# Recognition of an acidic loop surface on a PPM-type phosphatase domain

A surface rich in carboxylates and exposed backbone is well solvated, so a binder must replace the hydrogen bonds of the water it displaces while making use of a few nonpolar side chains. An antibody Fv faces this problem on a PPM-type phosphatase domain-containing protein from the FCB group, at a site formed by two loops and their flanking helices. All structures and binding outcomes here come from prediction, and none has been measured.

Target sequence: MLSEKDLGCIRLRIHGGDYLVLYSNGIPEAINPSDELFGYERTTETVREACVEGISAEDLVERLMSKAREFAGEEPQADDMTCVVVKIEA

Starting Fv: VH: QVQLVQSGAEVKKPGASVKVSCKASGYDFTLFLIHWVRQAPGQGLEWMGTIVPYNGETNYAQKFQGRVSMTRDTSTSTVYMELSSLRYEDTAVYYCARTPPPIPSGSSSTYPSGFGYWGQGTLVTVSS VL: QSVLTQPASVSGSPGQSITISCTGTSSDVRSSKYLSWYQQHPGKAPKLMIYEVKKRSSGVSSRFSGSKSGNTASLTISGLQAEDEADYYCFSRASSRVRVFGGGTKLTVL

Here is the predicted structure of the unmutated complex.
């Protein structure tokens, strides 16, 4: 056992429903060709914007993964990028 | 402006350790990796490794595994490179380096690669 | 055993064009997008000239251009000037965790 991956968790209440977003460190730690990290601020803002739009859990996963991939460009991924979204509707 | 300012020259005996510092300013220290590159007198450049300042994770060139340790102090925006079990061939100038900033391009950015910002270099001399 | 091989030295006269080669493996050169070139004058830190094979760093003269063909990357300096006399290094960020400098080329302007 090398190490336990930290999971980030974001819970937001938007439009009368809740989003629970779990993501691996690979998302905020995604690195672009300039060796710049995507960062937790971009991760949080991406999730918040998507939740305000009211998109599905599947679309939120794709949105966050797409933002991180776009930021990374053609960089080989050093760590896994994993995201699970649960949308709880009222 | 981005600056990387390194600690002063050091003279060490074989078998000792040396710890070189690199203080960063002019940007968000936690968001960019810092690399270490050395150059022996009259020789070429050699990549030693890198550190992620946000979380302290490191990646070392295989040649230095077991002898190099890179750390950082986010409160002072400083990275450190420590090389242990020094040998005569470790005599070199040690540089810290960072990539250039992203270049805006409409709604997306171009992300230059390579080492655009360098510290001034720290001479480490290993002699008896 | 990845290495980037450069000629030890090259020379040219003012106004001429010269090319410095950087040869490596397929993974280090042919397949790598992240190949860069550095200029280093005596006693100074290296300066990034070219990144991503052919893109000029900010403030670098259009006299400097980069290219690659197969397993060889090239730095071409046109309109050679006295201040171009320096050491030149290629660098590749090829596969995961692999980063390597070429051995360096001394450019002499005669």
């Amino acid at each position: 056992m090398l190490s336990e991956k930290d999971l980030g968790c974001i819970r937001l209440r938007i439009h009368g429903g809740d989003y629970l977003v779990l993501y691996s460190n690979g998302i905020p730690e995604a690195i672009n060709p300039s060796d710049e990290l995507f960062g937790y601020e971009r991760t949080t803002e991406t999730v918040r914007e998507a939740c305000v739009e009211g998109i599905s859990a599947e679309d939120l996963v794709e949105r966050l993964m797409s933002k991180a991939r776009e930021f990374a460009g053609e960089e080989p991924q050093a760590d896994d990028m994993t995201c699970v979204v649960v949308k709880i509707e009222a | 402006q981005v600056q990387l300012v390194q600690s002063g020259a050091e003279v060490k005996k074989p078998g000792a350790s040396v710890k070189v510092s690199c203080k960063a300013s002019g940007y968000d220290f936690t968001l960019f990796l810092i690399h270490w590159v050395r150059q022996a007198p009259g020789q070429g450049l050699e990549w030693m490794g890198t550190i992620v300042p946000y979380n302290g994770e490191t990646n070392y060139a295989q040649k230095f595994q077991g002898r190099v340790s890179m750390t950082r102090d986010t409160s002072t925006s400083t990275v450190y490179m420590e090389l242990s079990s020094l040998r005569y061939e470790d005599t070199a100038v040690y540089y810290c380096a960072r990539t250039p900033p992203p270049i805006p391009s409409g709604s997306s950015s171009t992300y230059p690669s390579g080492f655009g910002y360098w510290g001034q270099g720290t001479l480490v001399t290993v002699s008896s | 055993q990845s290495v980037l091989t450069q000629p030890a030295s090259v020379s040219g006269s003012p106004g001429q064009s010269i090319t410095i080669s950087c040869t490596g493996t397929s993974s280090d050169v042919r397949s790598s997008k992240y190949l860069s070139w550095y200029q280093q004058h005596p006693g100074k830190a290296p300066k990034l000239m070219i990144y991503e094979v052919k893109k000029r760093s900010s403030g670098v003269s259009s006299r400097f251009s980069g290219s690659k063909s197969g397993n060889t990357a090239s730095l071409t300096i046109s309109g050679l000037q006295a201040e171009d006399e320096a050491d030149y290094y290629c660098f590749s960020r090829a596969s995961s965790r692999v980063r390597v400098f070429g051995g360096g080329t001394k450019l002499t302007v005669l």

Numbering is sequential along each chain. The prefixes H: and L: mark the binder's heavy and light chains, and unprefixed residues belong to the target.

## CDR-H3 and the Ser34 loop

The H:T99S mutant is expected to be a much weaker binder than the starting Fv, which remains the working design. H:Thr99 hydrogen-bonds to the Ser34 backbone and packs against Ser34 and Asp35. Serine lacks only a methyl group, but the mutant cannot be placed reliably on the target, so contacts cannot explain the loss.

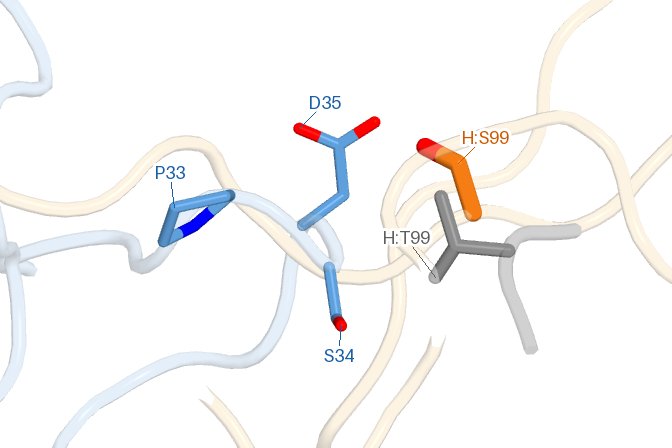
H:T99S, laid onto the earlier pose near Pro33, Ser34 and Asp35, with the old side chain gray, the new one orange and target residues blue. The close-ups each come from a single predicted structure, whose polar contacts are dashed; the text goes by what most predictions agree on, which may be fewer bonds.

Together, H:P112T and H:S113A are predicted to strengthen binding, and both enter the working design. H:Thr112 keeps proline's backbone hydrogen bond to Ser34, while H:Ala113, like the serine before it, only grazes the loop. These similar contacts leave the gain unexplained.

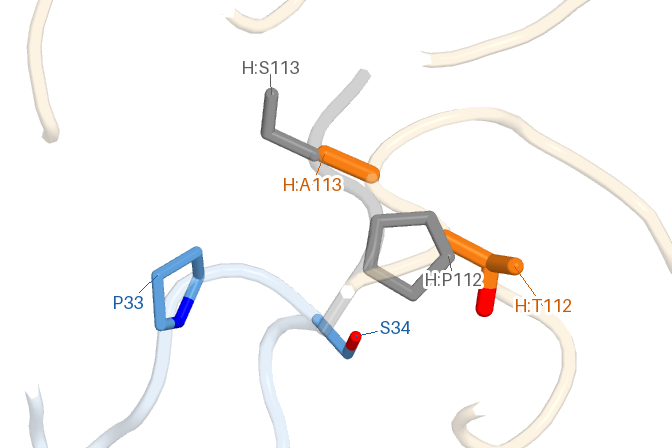
H:P112T and H:S113A beside Pro33 and Ser34.

## CDR-L3 and CDR-H2 on the flanks

With L:S96R, predicted affinity is higher, and the mutation is kept. Serine scarcely reaches Glu75 and Pro76, whereas arginine lies against Glu75, forms a salt bridge with it and hydrogen-bonds to the Pro76 backbone. H:Thr99 also gains a hydrogen bond to Asp35. Fuller contact with this flank plausibly accounts for the benefit.

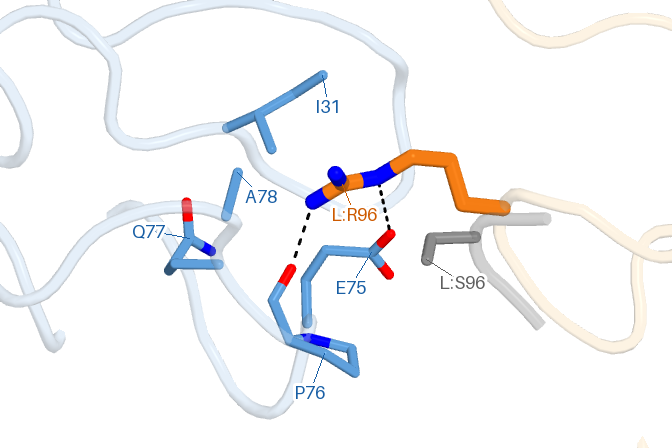
L:S96R near Ile31, Glu75 and Pro76.

The mutant carrying H:Y54L and H:P100G is superior by the score and becomes the working design. H:Tyr54 rests on Pro28, Glu29 and Leu37; leucine exchanges Pro28 for Tyr40, perhaps suiting the nonpolar Leu37 and Tyr40 patch. H:Gly100 gives up proline's packing on Ser34, which H:Thr99 and H:Tyr111 now take up while losing some hydrogen bonds. Neither mutation can be credited alone.

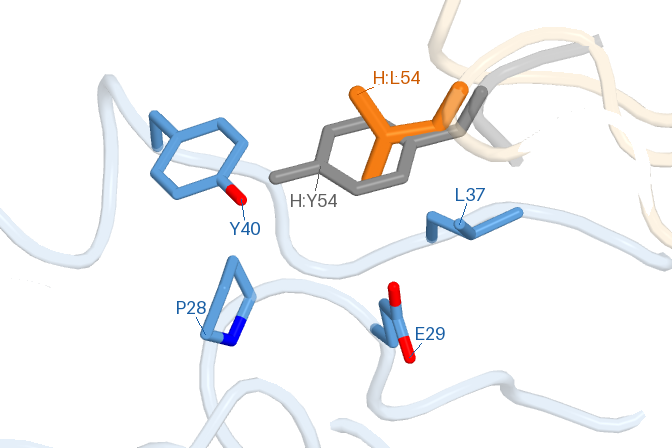
H:Y54L among Pro28, Glu29, Leu37 and Tyr40.

## Around Asp35, Glu74 and Glu29

Combining H:H35R with H:T99K is predicted to weaken binding, so neither is kept. Both new side chains form salt bridges with Asp35, previously hydrogen-bonded by histidine, but L:Arg93 and L:Arg99 lose their own bridges to it. The added cations probably compete for a carboxylate that already has partners.

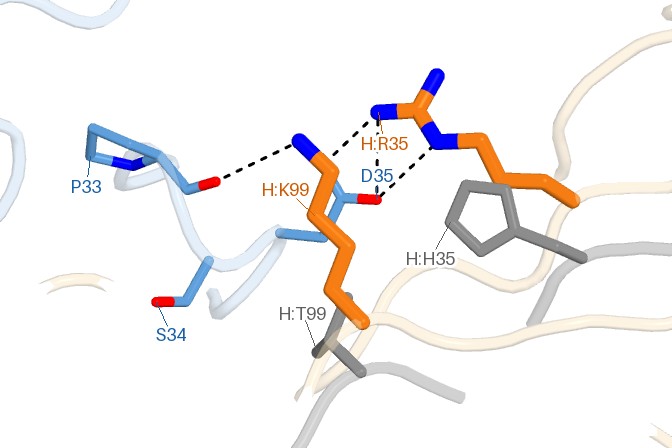
H:H35R and H:T99K near Pro33, Ser34 and Asp35.

For L:Y34P, predicted affinity is lower, and tyrosine stays. The phenol packs against Pro33 and hydrogen-bonds to Glu74, whereas proline makes no lasting contact. H:Tyr111 also leaves Asn32 and Pro33. Uncovering Pro33 may be the cost, although proline could also distort CDR-L1.

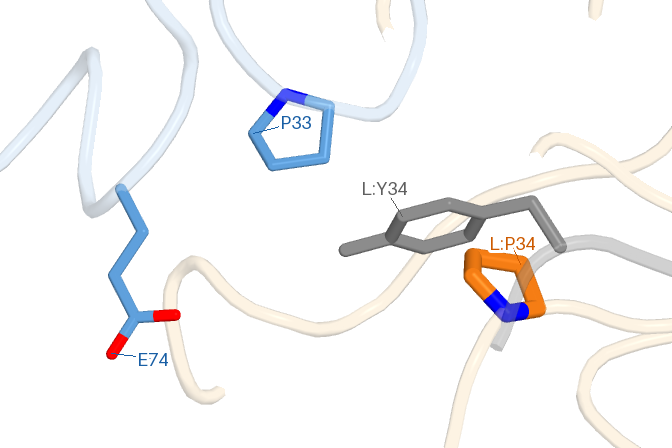
L:Y34P with Pro33 and Glu74.

H:N55R with H:T99S gives a mutant that is inferior by the score and is set aside. Arginine converts a hydrogen bond with Glu29 into a salt bridge and reaches Asn25. However, H:Leu54 loses contact with Glu29, H:Ser99 lacks threonine's packing on Asp35, and L:Tyr34 loses its bond to Glu74. The new ion pair apparently does not offset the other changes.

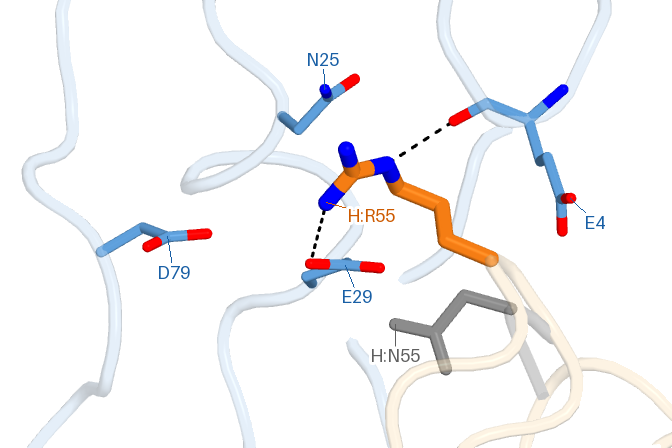
H:N55R near Glu4, Asn25, Glu29 and Asp79.

## CDR-H3 and CDR-L3 along the central loop

H:S108D and H:Y111S together leave predicted affinity about the same and are not adopted. Neither H:Ser108 nor its replacement holds a steady contact. H:Ser111 trades tyrosine's packing on Asn32, Pro33 and Ser34 for a backbone hydrogen bond to Ser34, while H:Thr112 loses its own. The aromatic ring appears dispensable.

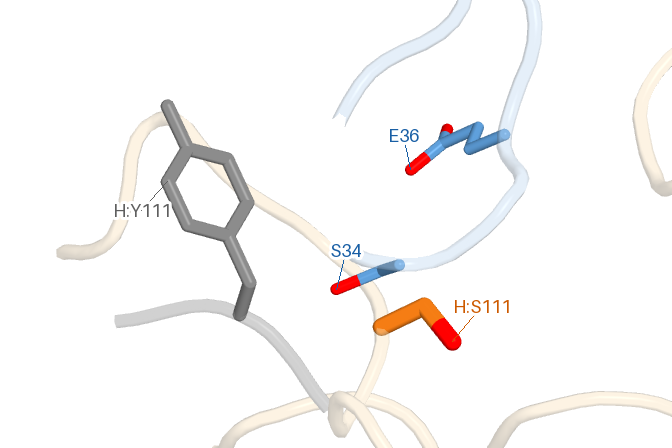
H:Y111S near Ser34 and Glu36, with the old binder laid onto the new pose.

The H:Y111H and H:T112P mutant is level by the score, so the working design stands. Histidine retains only the Ser34 part of tyrosine's packing and takes over the backbone hydrogen bond, as H:Pro112 merely brushes Ser34. Either position seems able to supply this bond.

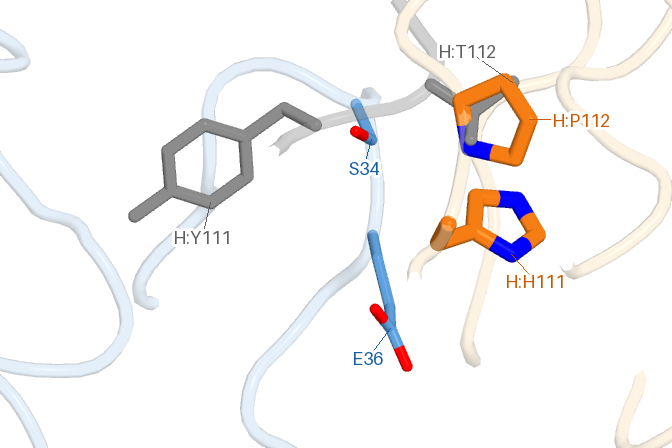
H:Y111H and H:T112P near Ser34 and Glu36, with the old binder laid onto the new pose.

Pairing H:T99S with H:T112P is predicted to leave binding essentially unchanged, and neither is carried forward. Both positions keep their hydrogen bonds to Ser34, although serine loses threonine's packing and H:Tyr111 shifts toward Glu36. The contacts do not reveal why H:T99S is tolerated here but not in the starting Fv.

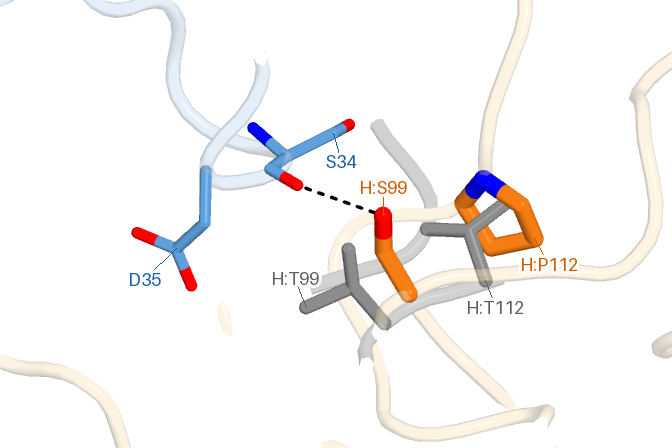
H:T99S and H:T112P beside Ser34 and Asp35.

The H:I103L mutant is expected to be a comparable binder and is not retained. Isoleucine only skims Ser34, and leucine has no persistent contact, consistent with a peripheral position.

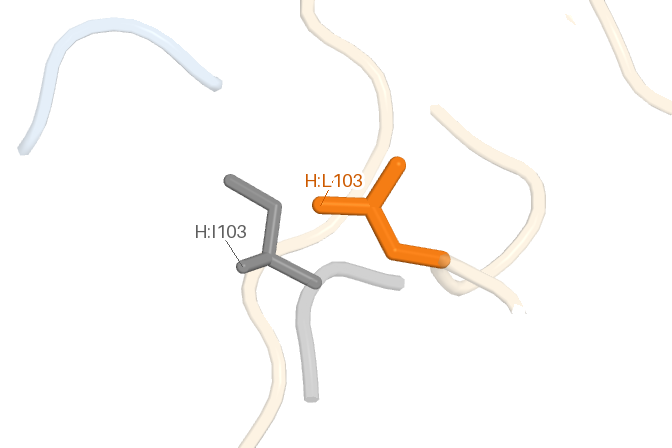
H:I103L, with the old binder laid onto the new pose and no target residue close enough to draw.

When L:R93Y and L:R96S are combined, predicted affinity is lower, and both arginines stay. L:Arg93 forms salt bridges with Asp35 and Glu75, linking the two target loops, whereas tyrosine makes only glancing contact with Pro33 and Asp35. L:Arg96, which in the working design now packs on Ile31, gives way to a serine without steady contact. Lost charge pairing and lost packing may both contribute.

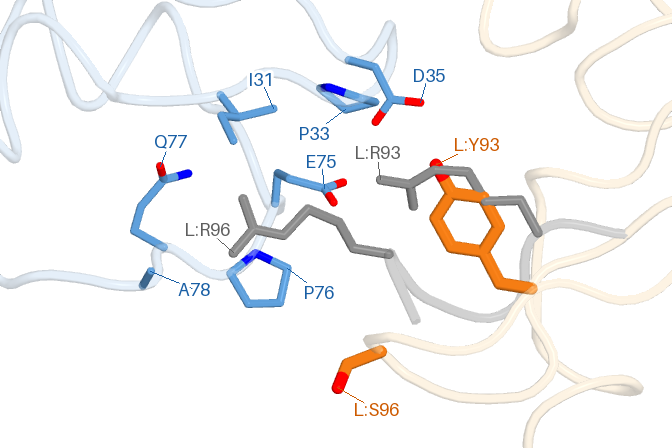
L:R93Y and L:R96S near Ile31, Pro33, Asp35 and Glu75.

H:T99S plus H:Y111T is roughly equivalent by the score, and the working design is unchanged. Serine keeps its bond to the Ser34 backbone but sheds threonine's packing. H:Thr111 gives up Asn32 and Pro33 and hydrogen-bonds to Ser34 and Glu36, while H:Ala113 settles against Ser34, possibly compensating.

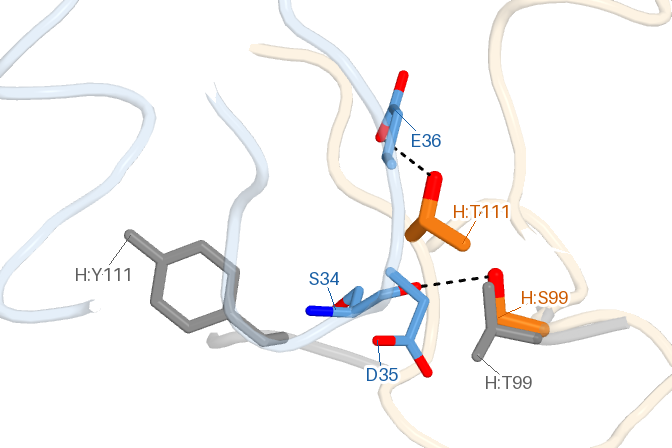
H:T99S and H:Y111T near Ser34, Asp35 and Glu36, with the old binder laid onto the new pose.

With H:I103L and L:R96P, predicted affinity is similar, and the pair is not adopted. H:Leu103 again loses a marginal contact with Ser34, while L:Pro96 packs on Pro76 in place of arginine's contact with Ile31. This suggests that packing matters more than positive charge at this light-chain position.

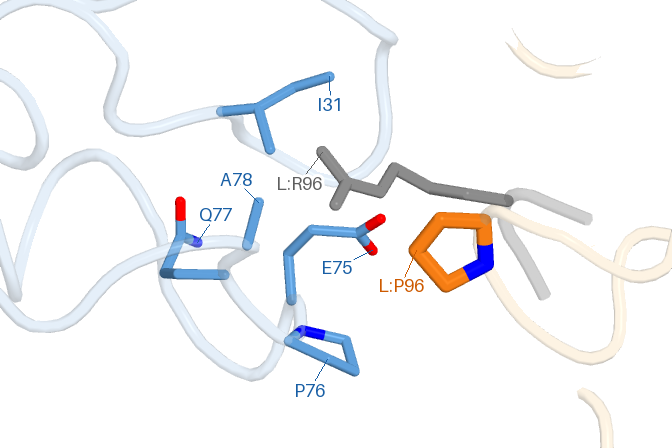
L:R96P near Ile31, Glu75 and Pro76.

## The CDRs facing Pro28 to Tyr40

Mutations H:F32L and H:L33I are predicted to make little difference to binding and are left out. H:Leu32 rests on Glu36 as phenylalanine does. H:Ile33 preserves leucine's packing on Ile31 and Asp35 and its main-chain hydrogen bond with Asp35. Similar hydrophobic side chains seem to serve equally well.

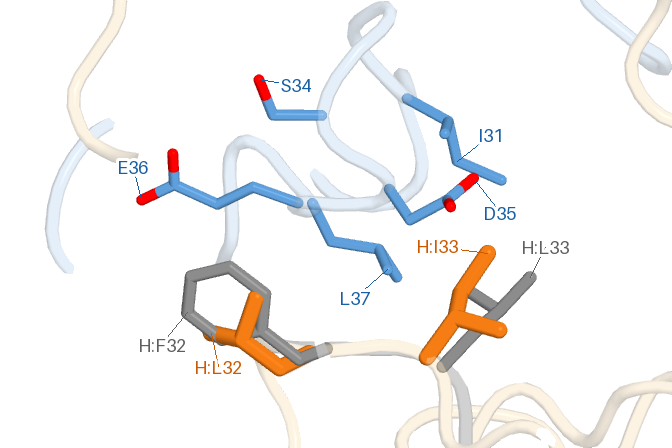
H:F32L and H:L33I along Ile31, Asp35, Glu36 and Leu37.

The H:L33H and L:Y34L mutant is expected to be a far weaker binder and is discarded. Histidine keeps leucine's contacts and adds a hydrogen bond to the Asp35 backbone. L:Leu34 still covers Pro33 but cannot hydrogen-bond to Glu74, which also loses its salt bridge with L:Lys33. Releasing Glu74 and placing a polar ring against Ile31 may each be costly, but their effects cannot be separated.

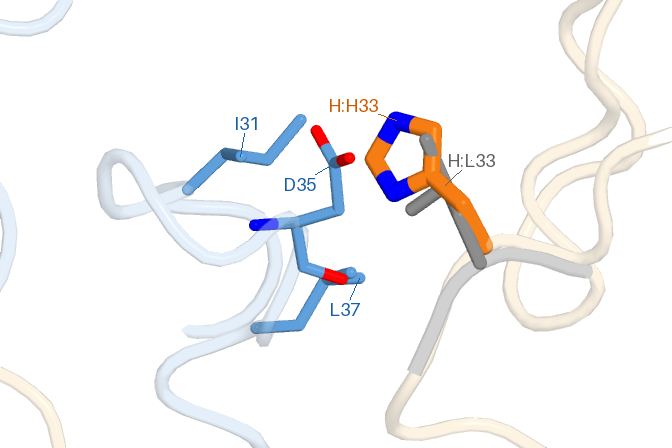
H:L33H with Ile31, Asp35 and Leu37.

The paired reversions H:L54Y and L:R96S are predicted to weaken binding and are not kept. Tyrosine returns to Pro28 at the expense of Tyr40, and serine hardly reaches Glu75 and Pro76. Ile31 loses packing from both L:Arg96 and H:Leu33, so reduced nonpolar contact is a plausible cause.

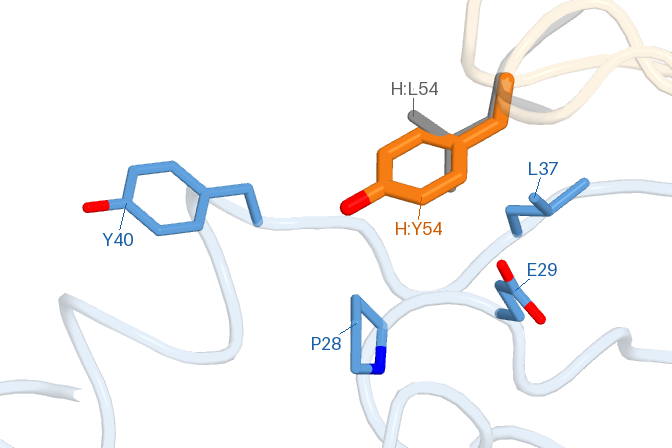
H:L54Y among Pro28, Glu29, Leu37 and Tyr40.

For H:A113Q, predicted affinity is about the same, and alanine remains. Glutamine packs on Pro33 and Ser34, which alanine only grazes, but H:Tyr111 moves its packing from that stretch to Glu36. One set of contacts may simply replace another.

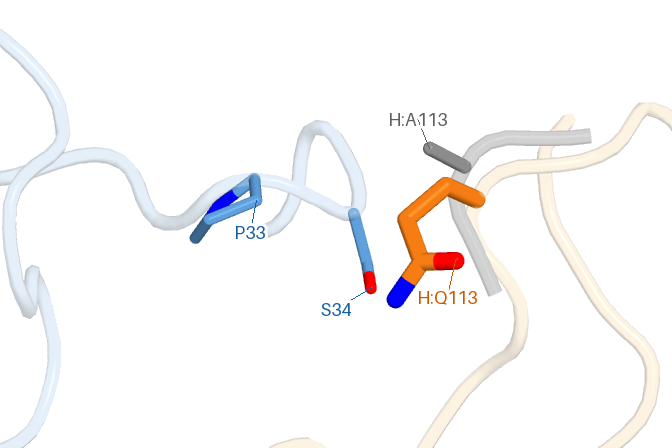
H:A113Q beside Pro33 and Ser34.

## The whole interface

The best design overall carries H:Y54L, H:P100G, H:P112T, H:S113A and L:S96R. It is expected to be a much stronger binder than the starting Fv, and its interface is modelled with moderate confidence.

Final Fv: VH: QVQLVQSGAEVKKPGASVKVSCKASGYDFTLFLIHWVRQAPGQGLEWMGTIVPLNGETNYAQKFQGRVSMTRDTSTSTVYMELSSLRYEDTAVYYCARTGPPIPSGSSSTYTAGFGYWGQGTLVTVSS VL: QSVLTQPASVSGSPGQSITISCTGTSSDVRSSKYLSWYQQHPGKAPKLMIYEVKKRSSGVSSRFSGSKSGNTASLTISGLQAEDEADYYCFSRASRRVRVFGGGTKLTVL

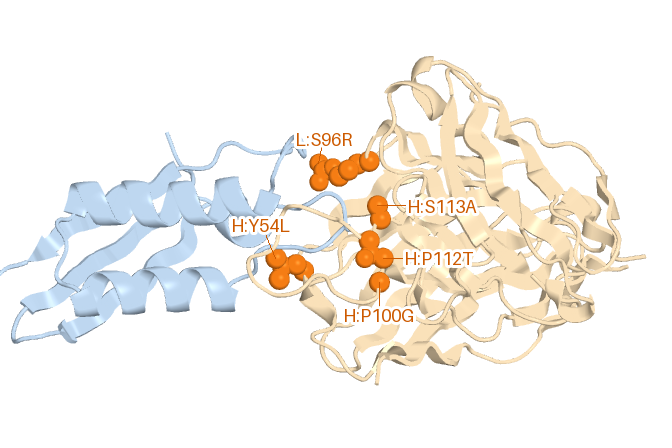
The final complex, with the target pale blue, the binder pale orange and side chains that differ from the start as orange spheres.

The predictions favor a binder that holds the central loop through hydrogen bonds involving backbone, from H:Leu31 to Leu37, H:Leu33 to Asp35, and H:Thr99 and H:Thr112 to Ser34. The carboxylates take polar or cationic partners: H:His35 and L:Arg99 at Asp35, L:Arg93 between Asp35 and Glu75, L:Lys33 at Glu74 and H:Asn55 at Glu29. Around them, the favored packing comes from L:Tyr34 on Pro33, aliphatic side chains at H:33 and H:54, and a residue at L:96 that reaches the target, such as arginine or proline.

Threonine is the safer choice at H:99, whereas H:103, H:108 and H:111 to H:113 accept some variety. The predictions argue against crowding Asp35 with more cations and against replacing L:Tyr34. On the evidence of double mutants only, they also discourage histidine at H:33, arginine at H:55 and the removal of L:Arg93.